Client: The target is a thiol-disulfide isomerase or thioredoxin from Bacteroidota.

Target sequence: MKNLLLTSLFLAFWSCNAQESESYVLKSVNYEELKSIIQKDDGKLYVVNFWATWCKPCIEELPHFMEVNELYKSDPNYKMILVSLDNVKAMDTKVKKFIESNHLNVDVYLLDDNKKMNEWIPATDKSWSGAIPATIFYKNKKKVHFQELQMTQYELEDIINENL

Starting minibinder: QRGYGFTAIMQFLLMDPMEEKLRKVVKELGVSEEKLLDYIYMFASSLSNKEIMKLLKKKNKEQEIVKRFREFVKEKIQ

Consultant: All structures and binding changes here are computed predictions, not laboratory measurements.

Client: What does G3Q do? The binder's Gly3, in a loop, only grazes the target's Ser129.

Consultant: The mutant ranks about level with the start, which remains the incumbent. Gln3 finds no lasting contact, so its side chain probably adds little.

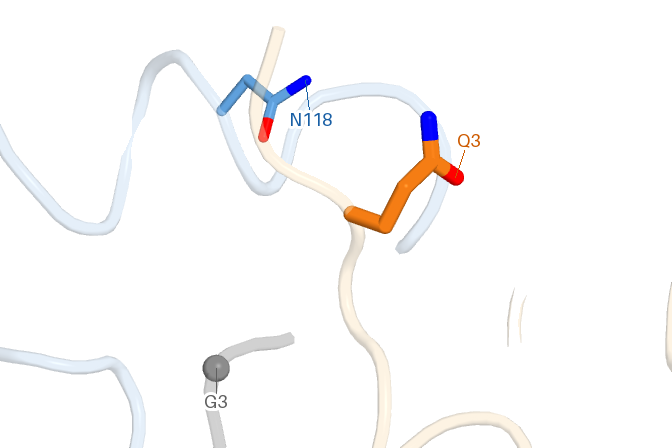
G3Q near target Asn118, with the old binder laid onto the new pose, the old residue gray, the new orange and the target's residues blue. Here and below, any dashes link polar atoms that lie close in one sampled model; a bond that most other predictions lack is treated as absent in the text.

Client: And A8L, in helix 1? Ala8 just brushes the target's Met117.

Consultant: It is predicted to improve binding greatly and becomes the incumbent. Leu8 rests against target Asn114 and Met117, likely filling space that alanine leaves empty. Elsewhere, binder Gln11 gains target Asp86, while binder Tyr4 loses target Asn118 and Ser129, and binder Leu37 loses target Trp54.

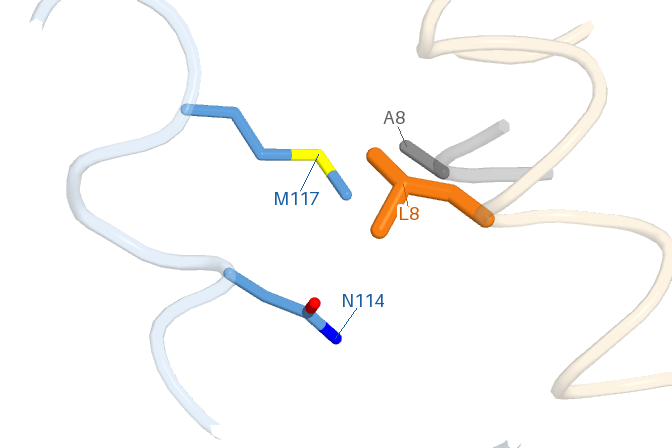
A8L beside target Asn114 and Met117.

Client: What about Q11L? In helix 1, Gln11 hydrogen-bonds to the target's Leu85 backbone and Asn114, and lies against its Asp86 and Asn87.

Consultant: This ranks far lower. The mutant cannot be placed reliably on the target, so its contacts are unknown. Leucine's side chain cannot form those hydrogen bonds, a plausible cause.

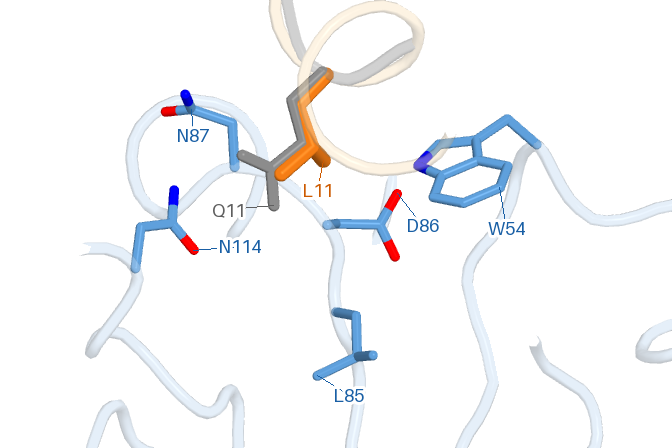
Q11L laid onto the earlier design's pose, with target Trp54, Leu85, Asp86, Asn87 and Asn114.

Client: How do Y4I and Y41I fare together? Tyr4 in helix 1 leans on target Met117 and Ile121; Tyr41 in helix 3 skims target Trp54, Lys56 and Pro57.

Consultant: The pair is computed to be unfavorable. Ile4 keeps both partners and adds a backbone hydrogen bond with target Ser129, while Ile41 skims only Trp54. Binder Gln11 loses its packing against target Asp86 and Asn87, which may matter, but neither substitution can be blamed alone.

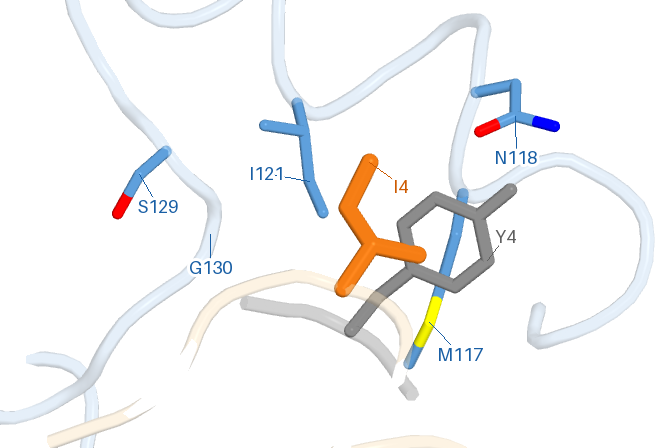
Y4I among target Met117, Asn118, Ile121, Ser129 and Gly130.

Client: And Q1G? The binder's first residue lightly touches target Ala131.

Consultant: Predicted binding is essentially unchanged, and the incumbent stays. Gly1 has only glancing contact with target Ala131 and Ile132, suggesting that the glutamine contributes little.

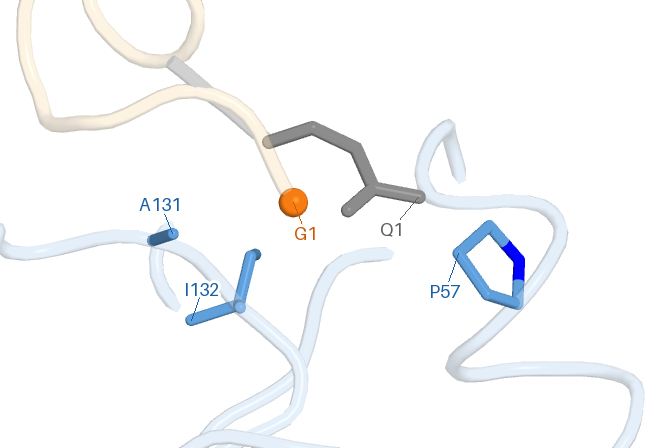
Q1G near target Pro57, Ala131 and Ile132.

Client: Suppose Q1F replaces that same glutamine, along with D38Q. Asp38 in helix 3 forms a salt bridge with target Lys56.

Consultant: That mutant ranks lower. Phe1 merely brushes target Asn118, Pro122 and Ser129, and Gln38 has no stable partner. Losing the charge pair is the likely cost, though the two effects are not separated.

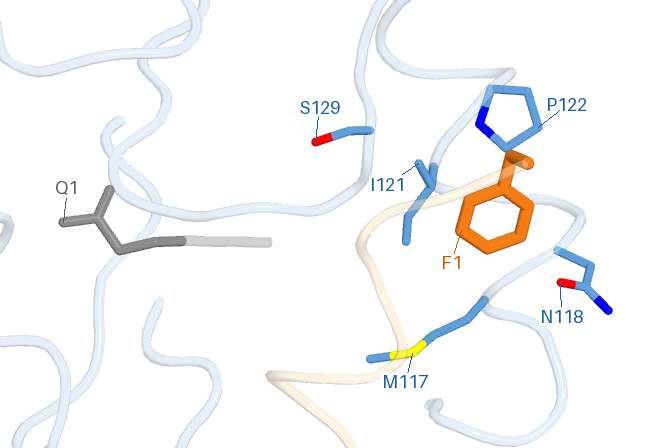
Q1F near target Asn118, Pro122 and Ser129, with the old binder laid onto the new pose.

Client: What happens with M15H? Met15, in a binder loop, lies against target Lys89.

Consultant: It is predicted to impair binding. His15 only grazes target Asn87, apparently giving up the lysine contact for little in return.

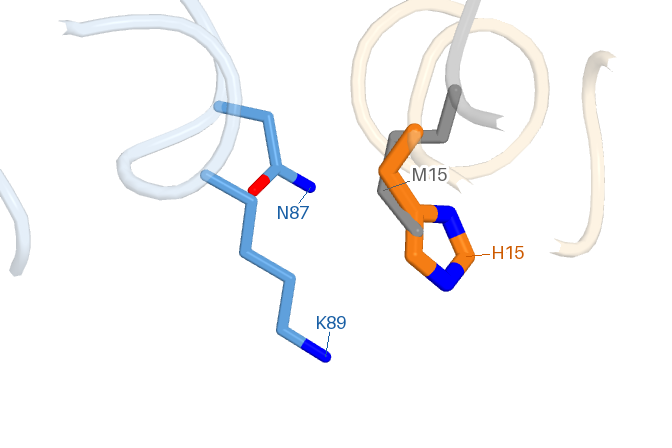
M15H with target Asn87 and Lys89.

Client: And Y41F, where the tyrosine skims target Trp54, Lys56 and Pro57?

Consultant: Removing the hydroxyl is computed to be unfavorable. Phe41 retains only a faint touch on Trp54. A polar group may suit this position, but such light contacts settle little.

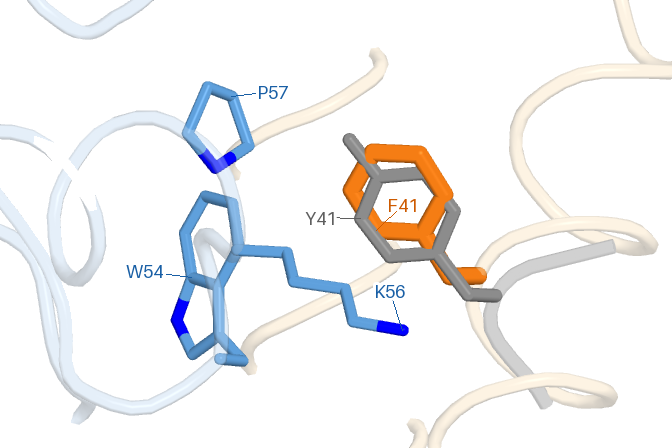
Y41F beside target Trp54, Lys56 and Pro57.

Client: How about T7I? Thr7 in helix 1 sits against target Trp54, Leu85 and Met117.

Consultant: It ranks higher and joins A8L in the incumbent. Ile7 touches the same residues. It is branched like threonine but nonpolar, which probably suits these hydrophobic neighbors better.

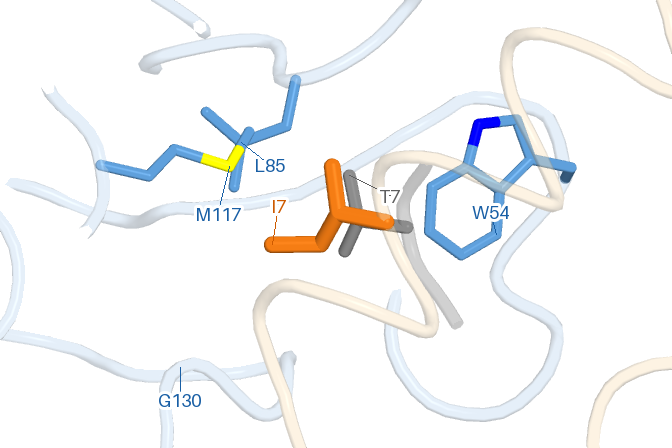
T7I among target Trp54, Leu85, Met117 and Gly130.

Client: What of I7L with Q11Y? Ile7 occupies that hydrophobic patch, and Gln11 hydrogen-bonds to target Leu85 and Asn114.

Consultant: Together they are computed to be strongly unfavorable. Leu7 keeps the patch and adds target Gly130; Tyr11 meets target Asn87 and Asn114 without either hydrogen bond. Binder Leu8 also loses Asn114, and binder Leu14 loses its backbone bond to target Lys94. The missing bonds could explain it, though Leu7 may contribute.

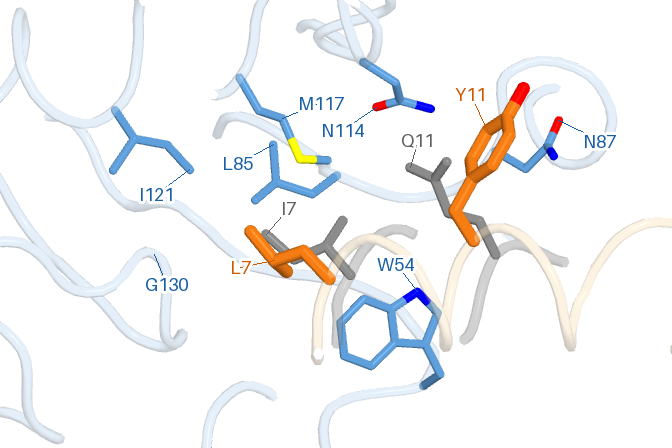
I7L and Q11Y with target Trp54, Leu85, Asn87, Asn114, Met117 and Gly130.

Client: And Y41T? In the incumbent, Tyr41 rests on target Trp54.

Consultant: This substitution is predicted to improve binding and is carried forward. Thr41 makes no persistent target contact, so the contacts do not explain the gain. A small polar residue may simply be easier to accommodate here.

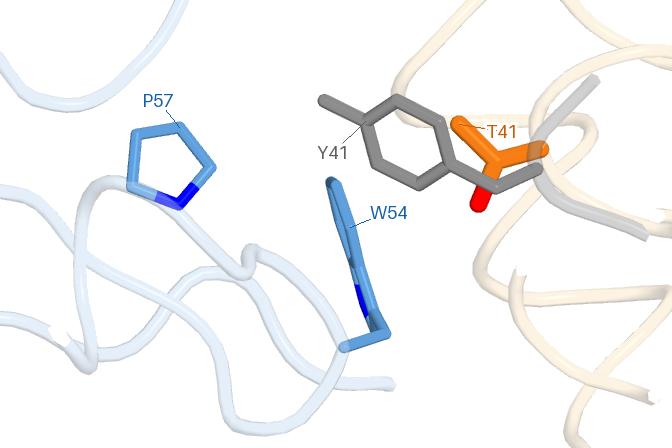
Y41T near target Trp54 and Pro57.

Client: What does I7Y do, where isoleucine meets target Trp54, Leu85 and Met117?

Consultant: The mutant ranks far lower. Tyr7 keeps Trp54 and Met117 and hydrogen-bonds to the target backbone at Gly130 and Ala131, while binder Gln1 gains target Asn118. But Tyr7 loses Leu85. The ring is probably too bulky for the patch, whatever bonds it adds.

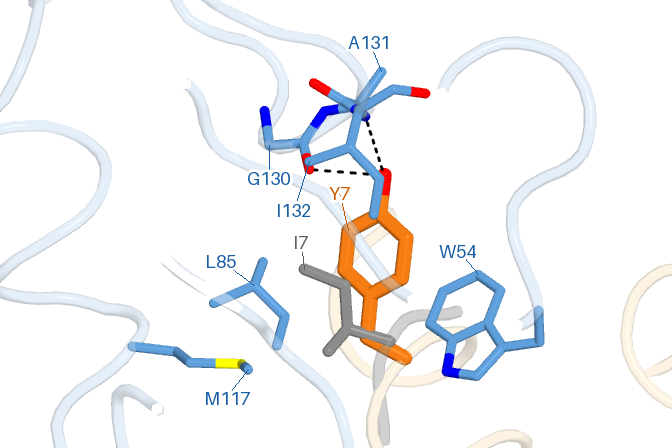
I7Y among target Trp54, Leu85, Met117, Gly130 and Ala131.

Client: How about L14M with M15E? Leu14 in helix 1 touches target Trp54, and its backbone hydrogen-bonds to target Lys94. Met15 lies against target Lys89.

Consultant: The combination is computed to be favorable, and both enter the incumbent. Met14 preserves leucine's contacts. Glu15 hydrogen-bonds to target Asn87 and forms a salt bridge with Lys89, while binder Asp16 gains one with Lys94. Matching the lysines' charge plausibly helps, although neither substitution is assessed alone.

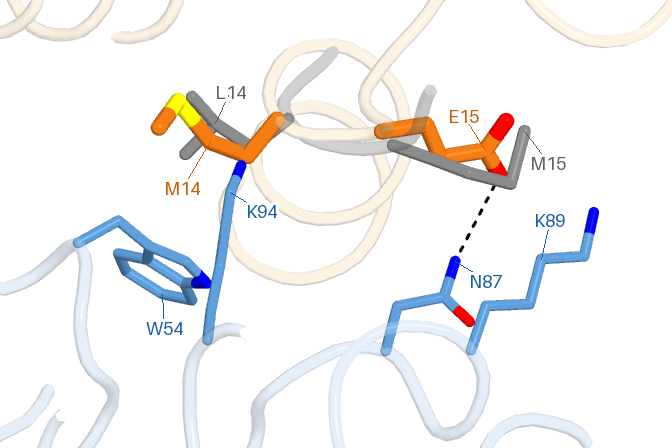
L14M and M15E with target Trp54, Asn87, Lys89 and Lys94.

Client: And L8F with L37M? Leu8 contacts target Asn114 and Met117; Leu37 in helix 3 contacts target Trp54 and Lys56.

Consultant: They are predicted to impair binding. Phe8 keeps the same partners, while Met37 holds Trp54 but loses Lys56. Either the ring's bulk or that lost contact could be responsible.

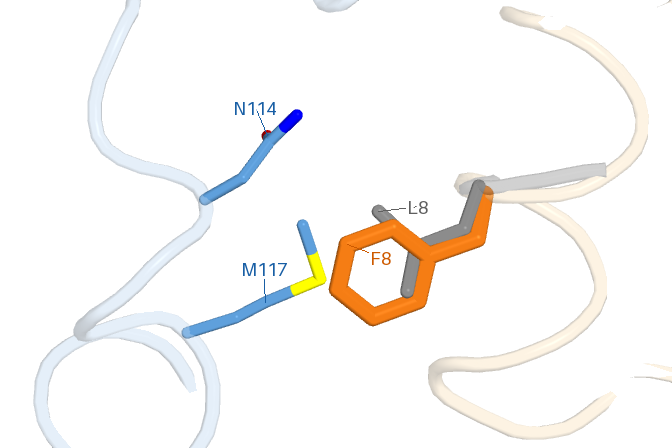
L8F beside target Asn114 and Met117.

Client: What about Q11V? Gln11 still bonds to target Leu85 and Asn114 and lies against Asp86 and Asn87.

Consultant: It ranks far below the incumbent. Val11 retains only the Asn87 contact. As with leucine and tyrosine here, the likely problem is the absence of glutamine's amide, which can both donate and accept hydrogen bonds.

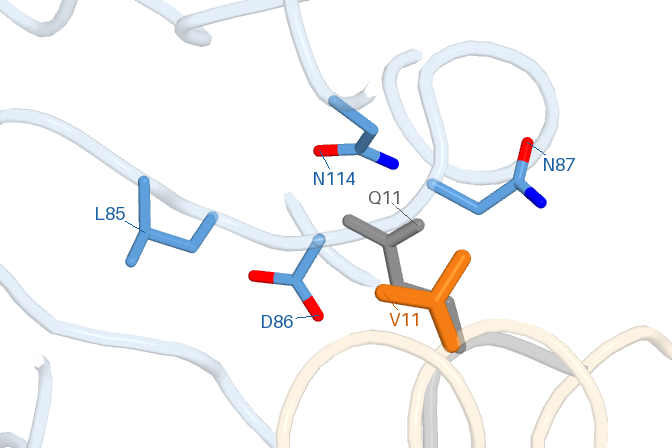
Q11V with target Leu85, Asp86, Asn87 and Asn114.

Client: And M53F? Met53, in the binder's helix 4, has no regular contact with the target.

Consultant: The ranking hardly moves, so the incumbent stands. Phe53 also stays clear of the target, presumably too distant to matter.

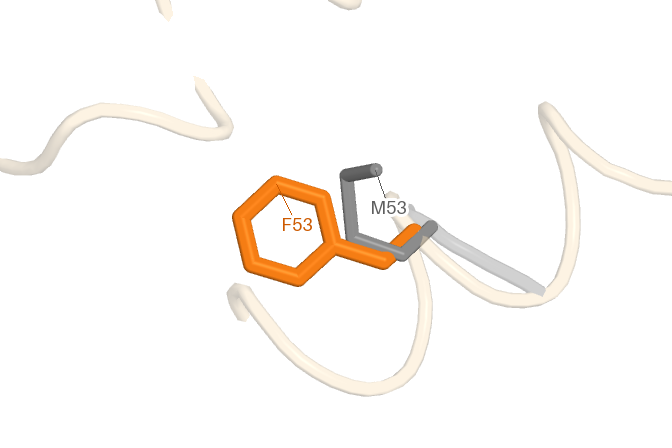
M53F, with no target residue close enough to be drawn.

Client: Which design ranks highest overall?

Consultant: The one carrying T7I, A8L, L14M, M15E and Y41T. It ranks far above the start, and its interface is predicted with confidence.

Final sequence: QRGYGFILIMQFLMEDPMEEKLRKVVKELGVSEEKLLDYITMFASSLSNKEIMKLLKKKNKEQEIVKRFREFVKEKIQ

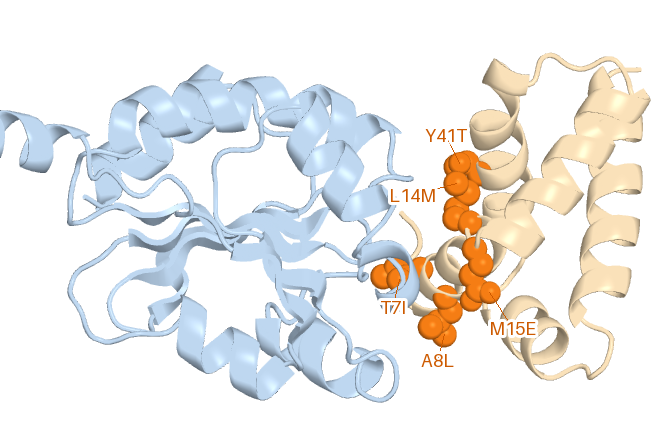
The whole final complex, with the target pale blue, the binder pale orange and side chains that differ from the start as orange spheres.

Client: So what does this target want from a binder?

Consultant: The predictions favor a largely hydrophobic face on helix 1. Binder Phe6, Met10 and Met14, helped by Leu37 from helix 3, cover target Trp54, while binder Tyr4, Ile7 and Leu8 gather around target Met117. Medium-sized aliphatic side chains do best at positions 7 and 8. Beside them, position 11 favors glutamine, hydrogen-bonded to the target's Leu85 backbone and Asn114.

Around that core, the predicted interface pairs acidic residues with lysines: binder Glu15 with target Lys89, binder Asp16 and Glu19 with target Lys94, and binder Asp38 with target Lys56. At binder position 41, threonine ranks above tyrosine, which ranks above phenylalanine.

The predictions argue most strongly against replacing Gln11 or putting tyrosine at position 7, and also against histidine at 15. Neutralizing Asp38 or enlarging Leu8 looks risky, though that evidence comes only from paired substitutions.